# Designing a minibinder for an HPr phosphocarrier protein

The starting design is a helical minibinder of 93 residues that sits with its second and third helices against its target, an HPr-family phosphocarrier protein from Atopobium. Every structure and every effect on binding described here is computed, not measured.

Target sequence: MVSQTVTLSNSHGLHIGPATTFANGLSQFPCTVEVIAQGKRIDAKSALGLMGVGITKGMEIEIICTGDREDEALAHALHLIESFN

Starting binder sequence: SNYAGLKPDELKAVLKQLVKEAPKLNDAQKAELNRVVDGVIHIFKRANKAEGRKIMFDMQDLAQVLHNDGGISKAREQALRRAAIGAYKKKFQ

The two are predicted to dock like this:
């Protein structure tokens, strides 16, 4: 299990476009990928789940990757977050 | 399953019906997606070409969400993706 906290700087947060890009990008990995935001634990491979939590600019989220290729998945998740800026 | 040539309000109605029918969505998720549909169609009706292209991609993403999270068939997802492209082309070409 690996994890990291990151602050979302995207002006509109994880709306339909970024949420789908994030979920698609992480669906490539066999590991479990979760996001903790506002005390809620969300499947990061679900765009609908990501949108439903209301992740906005300046919010800290924790990305947790567990299983096969977990280090690669975390690195990719951080890359995607940076690409939304 | 063929949504070719739909006007924006017709496409909105189709999307809302599929949200209603989606077997994997609860009421809160349906309300969220209905708001997304309303917003996407509202912007599309008023968009210039560049904004309209961006909304076309959002509509394709919405079709994917309806399949992946909502449980709508892959065939319906693909039909909606084509409808988003068709609506864009009809408005801007």
């Amino acid at each position: 299990m690996v994890s990291q906290t990151v602050t979302l700087s995207n002006s509109h947060g994880l709306h339909i476009g970024p949420a789908t890009t994030f979920a698609n990008g992480l669906s490539q990995f066999p590991c479990t990928v979760e996001v903790i935001a506002q005390g809620k634990r969300i499947d990061a491979k679900s765009a609908l789940g990501l949108m439903g939590v209301g992740i906005t600019k300046g919010m800290e989220i924790e990305i947790i990757c567990t299983g096969d290729r977990e280090d690669e998945a975390l690195a990719h998740a951080l890359h995607l977050i940076e690409s939304f800026n | 399953s063929n949504y070719a040539g739909l006007k924006p309000d017709e496409l909105k109605a189709v999307l809302k019906q599929l949200v209603k029918e989606a077997p994997k969505l609860n009421d809160a998720q349906k309300a969220e997606l209905n708001r997304v549909v309303d917003g996407v169609i509202h912007i599309f009706k008023r968009a210039n070409k560049a904004e309209g292209r961006k909304i076309m991609f959002d509509m394709q993403d919405l079709a994917q969400v309806l399949h992946n999270d909502g449980g709508i068939s892959k065939a319906r997802e693909q039909a909606l993706r084509r409808a988003a492209i068709g609506a864009y082309k009809k408005k801007f070409q």

From binder helix 2, Gln29 and Leu33 rest against the target's Leu48. Along binder helix 3, Asp58 touches target Ile16, Asp61 touches target Thr20, and Gln64 hydrogen-bonds to target Asn24. Further along, binder Asp69 lies against target Leu48 and hydrogen-bonds both to its backbone and to target Ser46.

Each design is made from, and compared with, the best one so far, called the parent.

## Design 1: binder position 69

Tyrosine goes in place of Asp69, the helix 3 residue that hydrogen-bonds to target Ser46 and the backbone of target Leu48. With tyrosine installed, the design is predicted to be a far inferior binder, and the parent stays.

No reliable bound arrangement emerges. A plausible reason is that a bulky ring cannot reproduce the hydrogen bonds of a compact carboxylate.

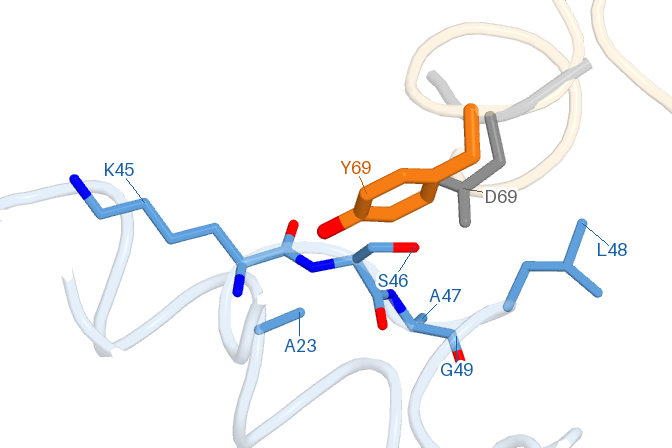
Tyrosine (orange) in place of Asp69 (gray), overlaid on the parent's pose, with target residues including Ser46, Ala47 and Leu48 in blue. These views use one predicted model apiece and draw its polar contacts as dashes; the text counts only contacts that most of the models share.

## Design 2: binder position 69

Leucine in place of Asp69 puts a nonpolar side chain where the acid meets target Ser46 and Leu48. Following this mutation, the modelled complex is far less stable, so aspartate remains.

The binder's placement is again uncertain. Leucine could in principle suit target Leu48, but its side chain accepts no hydrogen bonds, which probably matters more here.

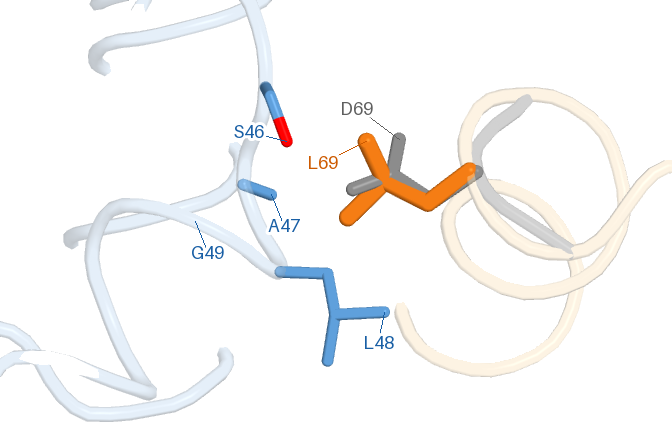
Leucine in place of Asp69, overlaid on the parent's pose beside target Ser46, Ala47, Leu48 and Gly49.

## Design 3: binder position 90

This design has arginine in place of Lys90, a helix 4 residue with no lasting target contact. Its predicted binding is on par with that of the parent, which is kept.

Arginine also stays clear of the target, and trading one positive charge for another away from the interface would be expected to matter little.

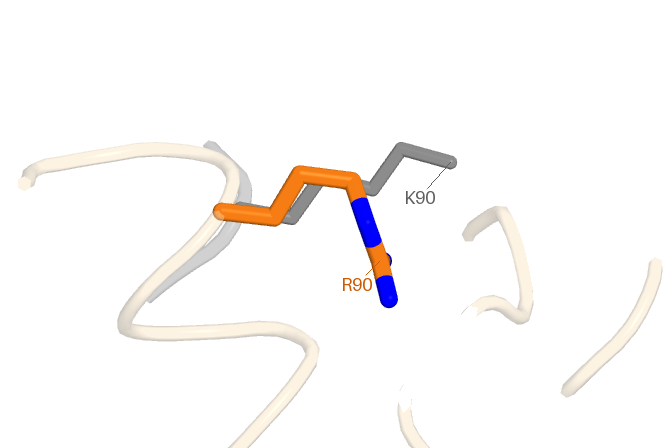
Arginine in place of Lys90, with no target residue near enough to show.

## Design 4: binder position 58

Phenylalanine goes in place of Asp58, which leans on target Ile16 from helix 3. With the ring installed, the binder is expected to be far poorer, and the mutation is dropped.

An aromatic ring beside isoleucine sounds chemically reasonable, but the variant finds no dependable placement, leaving no contacts to explain the loss.

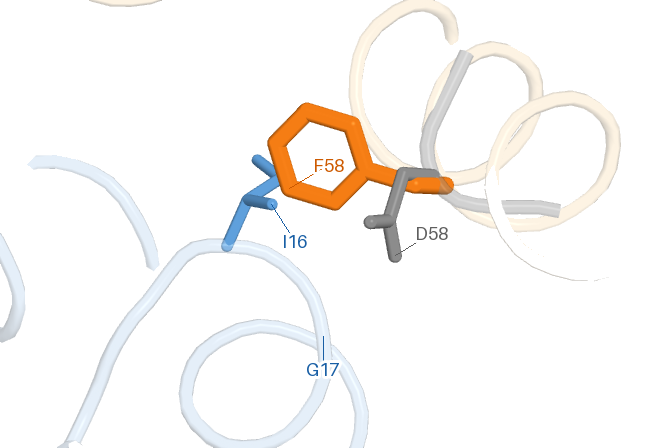
Phenylalanine in place of Asp58, overlaid on the parent's pose near target Ile16 and Gly17.

## Design 5: binder positions 58 and 61

Leucine in place of Asp58 and valine in place of Asp61 alter the helix 3 residues touching target Ile16 and Thr20. After both mutations, the computed complex is much less stable, and neither is kept.

How this variant sits is unresolved. Making both sites nonpolar may remove useful polar character, but the two effects cannot be separated.

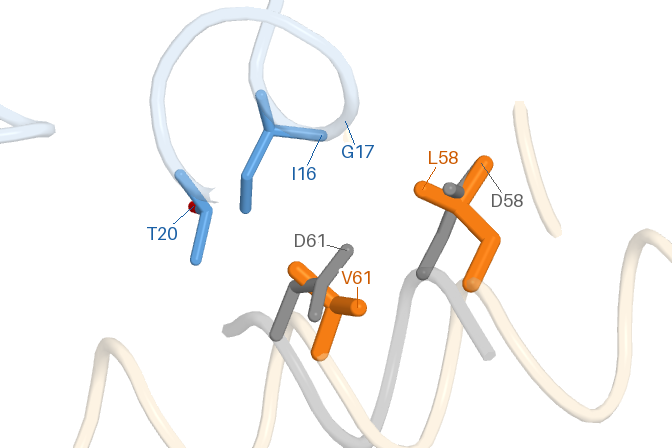
Leucine in place of Asp58 and valine in place of Asp61, with target Ile16, Gly17 and Thr20.

## Design 6: binder position 32

Here valine stands in place of Glu32, a helix 2 residue that only grazes target Met51. Binding is predicted to be stronger than the parent's, and this design becomes the parent.

Val32 nestles against target Leu48, Met51 and Gly52. These form a nonpolar patch, with glycine leaving room for a close approach, so a short hydrophobic side chain likely fits better than a charged one that favors water.

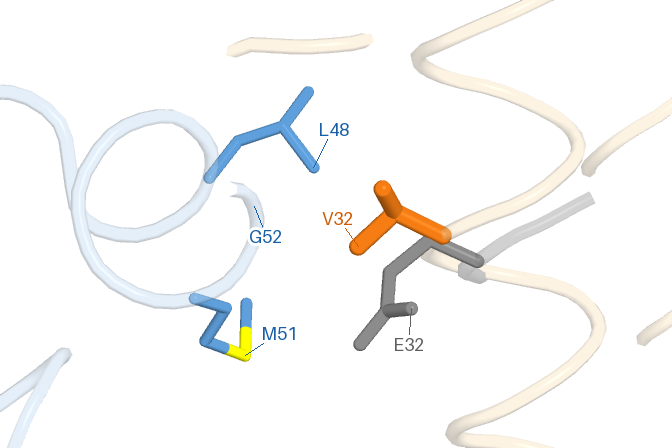
Valine in place of Glu32, with target Leu48, Met51 and Gly52.

## Design 7: binder positions 29 and 79

Lysine goes in place of Gln29, which touches target Leu48, and arginine in place of Ala79, off the interface on helix 4. With both installed, the binder is predicted to be about equivalent, and the parent stands.

Lys29 still touches target Leu48, while Arg79 makes no consistent contact. Lysine's hydrocarbon stem can probably do what glutamine's does.

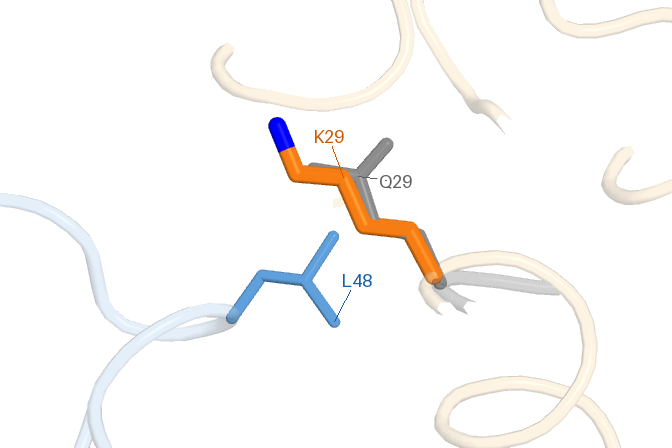
Lysine in place of Gln29, beside target Leu48.

## Design 8: binder position 69

Tyrosine in place of Asp69 returns, now in the Val32 parent, where the aspartate touches target Leu48 and hydrogen-bonds to its backbone. Following the mutation, the modelled complex is less stable, and tyrosine is set aside.

The ring lies against target Ala47 and Leu48 without the backbone bond. Binder Val32, Asp58 and Asp61 also lose touch with target Leu48, Ile16 and Thr20, respectively, suggesting that making room for the ring shifts the wider interface.

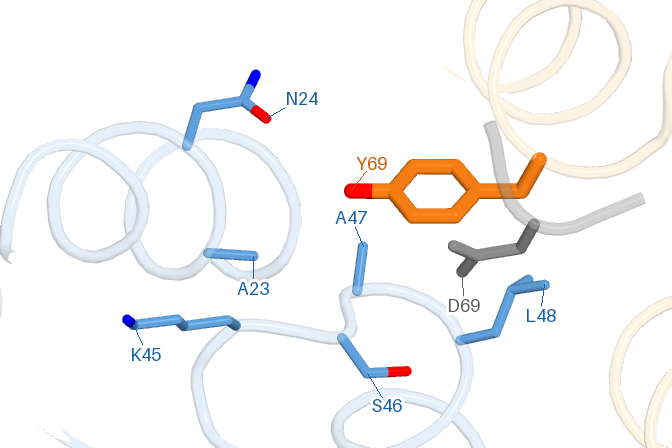
Tyrosine in place of Asp69, with target residues including Ser46, Ala47 and Leu48.

## Design 9: binder positions 29 and 64

This variant carries isoleucine in place of Gln29, which touches target Leu48, and phenylalanine in place of Gln64, which hydrogen-bonds to target Asn24. Its computed binding is far weaker than the parent's, so it is discarded.

No trustworthy arrangement results. Phenylalanine cannot supply glutamine's hydrogen bond, which may contribute, but neither mutation is tested alone.

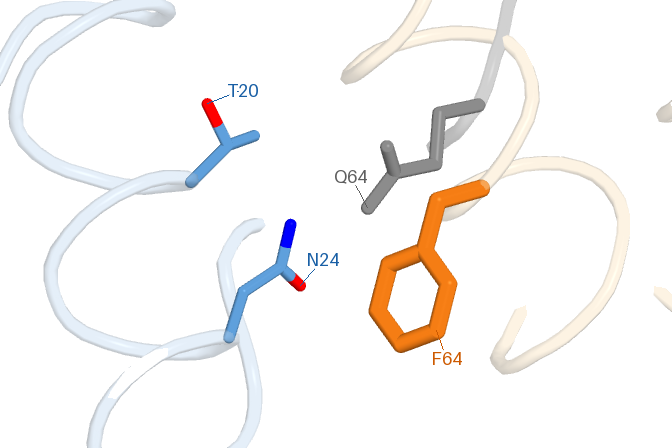
Phenylalanine in place of Gln64, with target Thr20 and Asn24.

## Design 10: binder positions 36 and 43

Helix 2 receives glutamate in place of Val36, which just brushes target Ile16 and Met51, and aspartate in place of Ile43, which has no regular target contact. With both acids installed, the binder is predicted to be superior, and it becomes the parent.

Glu36 reaches target His15 and Met51 and hydrogen-bonds to the backbone of target Ile16, while Asp43 stays off the interface. Meanwhile binder Val32 loses target Leu48, binder Val65 loses target Met51, and binder Gln64 gives up its bond to target Asn24. The new backbone bond may outweigh these losses, though the gain belongs to the pair of mutations.

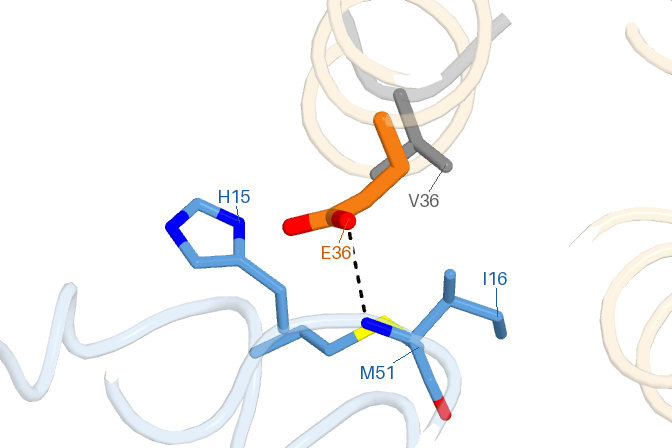
Glutamate in place of Val36, with target His15, Ile16 and Met51.

## Design 11: binder positions 29 and 61

Isoleucine goes in place of Gln29, next to target Leu48, and tyrosine in place of Asp61, which now touches target Ile16 and Thr20. Following these mutations, the complex is predicted to be less stable, and the parent is retained.

Ile29 keeps its contact, and Tyr61 spreads over target Ile16, Gly17 and Thr20, but binder Val32 parts from target Gly52. Either new side chain might nudge the binder out of position.

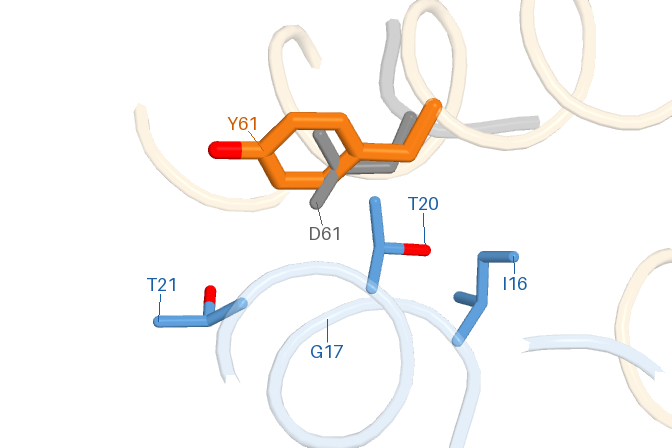
Tyrosine in place of Asp61, with target Ile16, Gly17, Thr20 and Thr21.

## Design 12: binder positions 58 and 61

This design has tyrosine in place of Asp58, which touches target Ile16, and serine in place of Asp61, which touches target Ile16 and Thr20. Its modelled binding roughly matches the parent's, and neither mutation is carried forward.

Tyr58 covers target His15, Ile16 and Gly17. Ser61 keeps the old contacts and adds a hydrogen bond to target Thr20, and binder Gln64 regains target Asn24. Why these additions bring no gain is unclear. Still, despite design 4, a ring at position 58 can be tolerated in some settings.

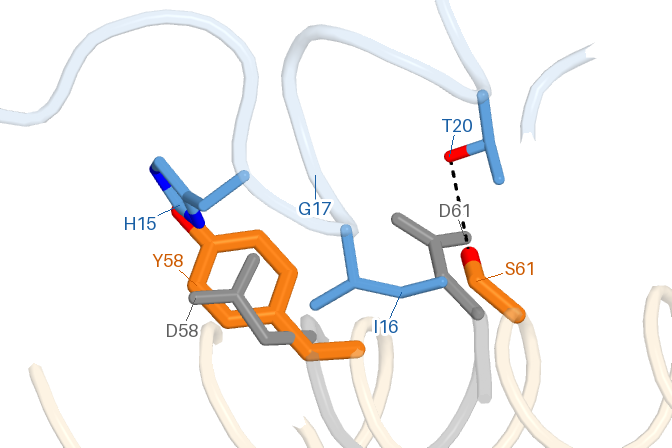
Tyrosine in place of Asp58 and serine in place of Asp61, with target His15, Ile16, Gly17 and Thr20.

## Design 13: binder position 65

Glutamine goes in place of Val65, which presses against target Leu48 from helix 3. With glutamine installed, the binder is expected to be inferior, so valine stays.

Gln65 only skims target Ile16, Thr20, Ala47 and Leu48. A flexible polar side chain seems a poor substitute for compact valine in these largely nonpolar surroundings.

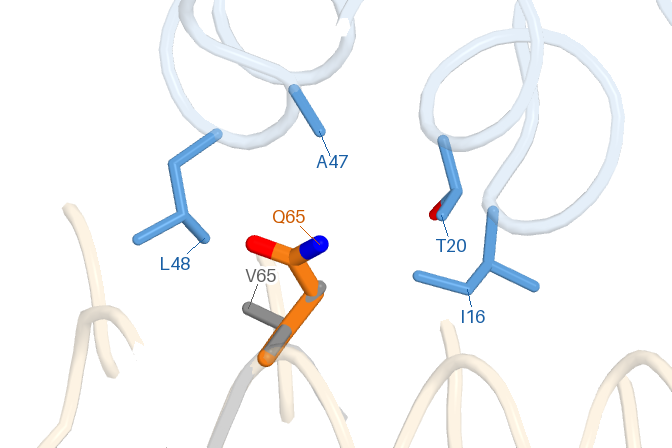
Glutamine in place of Val65, with target Ile16, Thr20, Ala47 and Leu48.

## Design 14: binder positions 36 and 61

Asparagine goes in place of Glu36, which touches target His15 and Met51 and bonds to the backbone of target Ile16. Threonine goes in place of Asp61, beside target Ile16 and Thr20. After these mutations, the computed complex is far less stable, and both are dropped.

Asn36 retains the backbone bond but loses target His15 and Met51, while Thr61 keeps aspartate's contacts. This points toward glutamate's length or charge, although threonine may share responsibility.

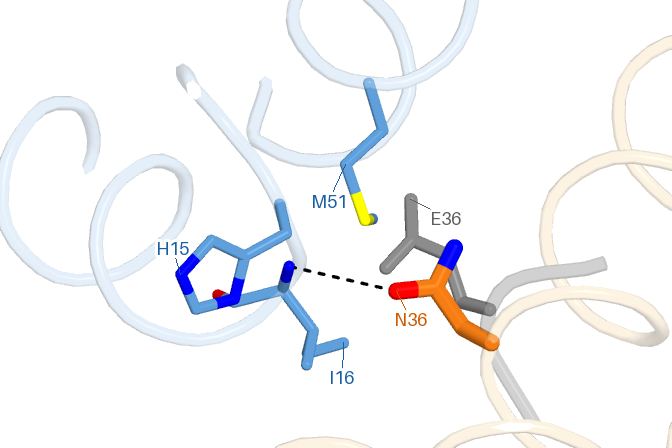
Asparagine in place of Glu36, with target His15, Ile16 and Met51.

## Design 15: binder position 69

This variant has lysine in place of Asp69, which in the current parent simply rests on target Leu48. Its predicted binding is weaker than the parent's, and it is not kept.

Lys69 also touches target Leu48, so contacts alone do not explain the drop. A positive charge may be ill suited to the target's nearby backbone NH groups, which favor hydrogen-bond acceptors.

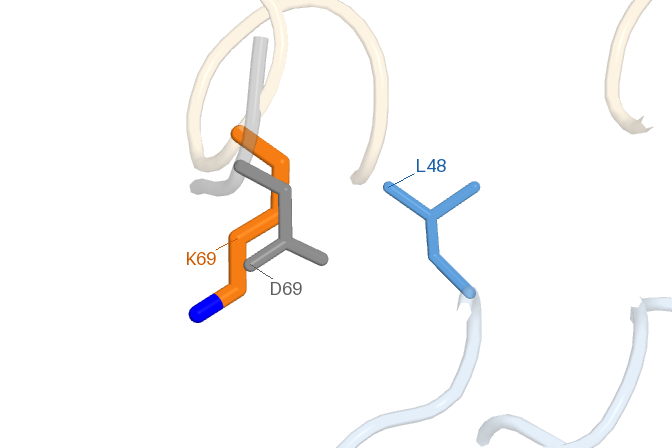
Lysine in place of Asp69, beside target Leu48.

## Design 16: binder position 18

Alanine goes in place of Leu18, a helix 1 residue without persistent target contact. With alanine installed, the binder is predicted to be about as good, and the parent is unchanged.

Ala18 does not engage the target either, which probably explains the indifference.

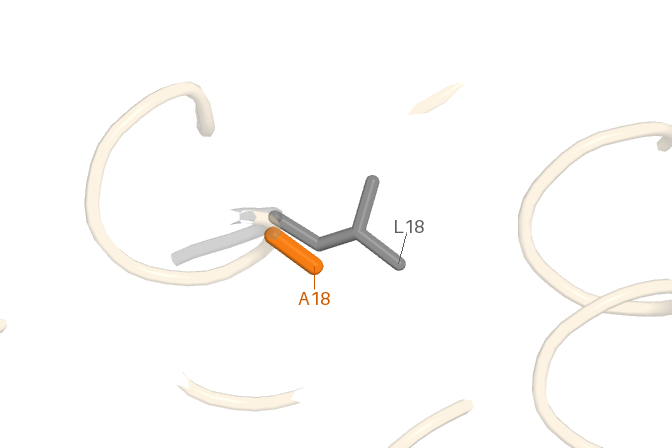
Alanine in place of Leu18, with no target residue close enough to appear.

## Design 17: binder position 69

Glutamate in place of Asp69 lengthens by one carbon the side chain resting on target Leu48. Following this mutation, the modelled complex is more stable, and the design becomes the parent.

Glu69 lies against target Ser46 and Leu48, hydrogen-bonding to that serine and to the backbone of target Ala47 and Leu48. Binder Val32 recovers target Leu48, and binder Gln64 again bonds to target Asn24. Backbone NH groups at the start of a helix lack partners within it, and the extra reach likely lets the carboxylate satisfy them without straining other contacts.

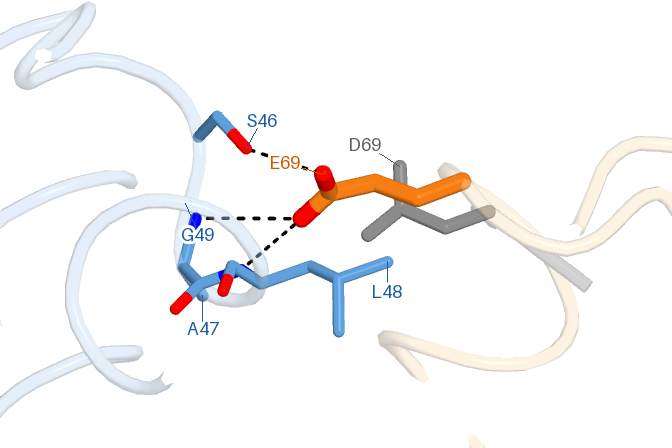
Glutamate in place of Asp69, with target Ser46, Ala47, Leu48 and Gly49.

## Design 18: binder position 61

Here asparagine stands in place of Asp61, which touches target Ile16 and Thr20. Predicted binding is level with that of the parent, which is retained.

Asn61 preserves those contacts and adds a hydrogen bond to target Thr20. The negative charge therefore seems dispensable, and the new bond may merely replace one to water.

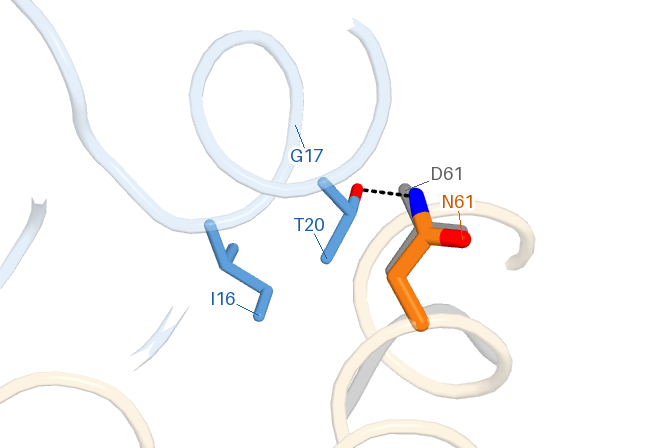
Asparagine in place of Asp61, with target Ile16, Gly17 and Thr20.

## The best design

Design 17 is the best overall, with a confidently modelled interface and far better predicted binding than the start. It carries valine in place of Glu32, glutamate in place of Val36, aspartate in place of Ile43 and glutamate in place of Asp69.

Final binder sequence: SNYAGLKPDELKAVLKQLVKEAPKLNDAQKAVLNREVDGVIHDFKRANKAEGRKIMFDMQDLAQVLHNEGGISKAREQALRRAAIGAYKKKFQ

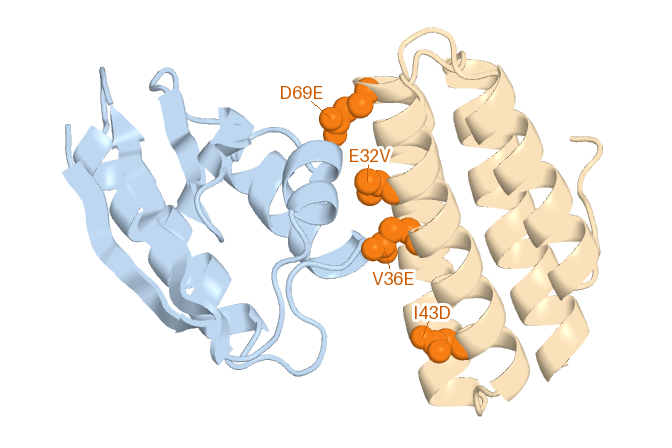
The whole final complex, with the target pale blue, the binder pale orange and side chains that differ from the start as orange spheres.

## What this target wants from a binder

The predictions favor nonpolar packing around target Leu48, Met51 and Gly52, flanked by acids that reach the target's backbone. Valine suits binder positions 32 and 65, where glutamate and glutamine, respectively, do worse, and binder Gln29 and Leu33 add contact with target Leu48.

At binder position 69, glutamate is preferred for bonding to target Ser46 and the adjoining helix. Aspartate comes next, while tyrosine, leucine and lysine are best avoided. Glutamate also appears favored at binder position 36, facing target His15, Ile16 and Met51, though that evidence comes from paired mutations.

Binder positions 58, 61 and 64 cover target Ile16, Thr20 and Asn24. The predictions support aspartate at 58, aspartate or asparagine at 61, and glutamine at 64, and they tolerate Tyr58 together with Ser61. Designs with phenylalanine, leucine or valine in this stretch fare far worse, as does the one pairing Thr61 with Asn36, and the one containing Tyr61 also declines, though most of these carry a second mutation. Away from the interface, the mutations at binder positions 18, 79 and 90 bring no predicted gain.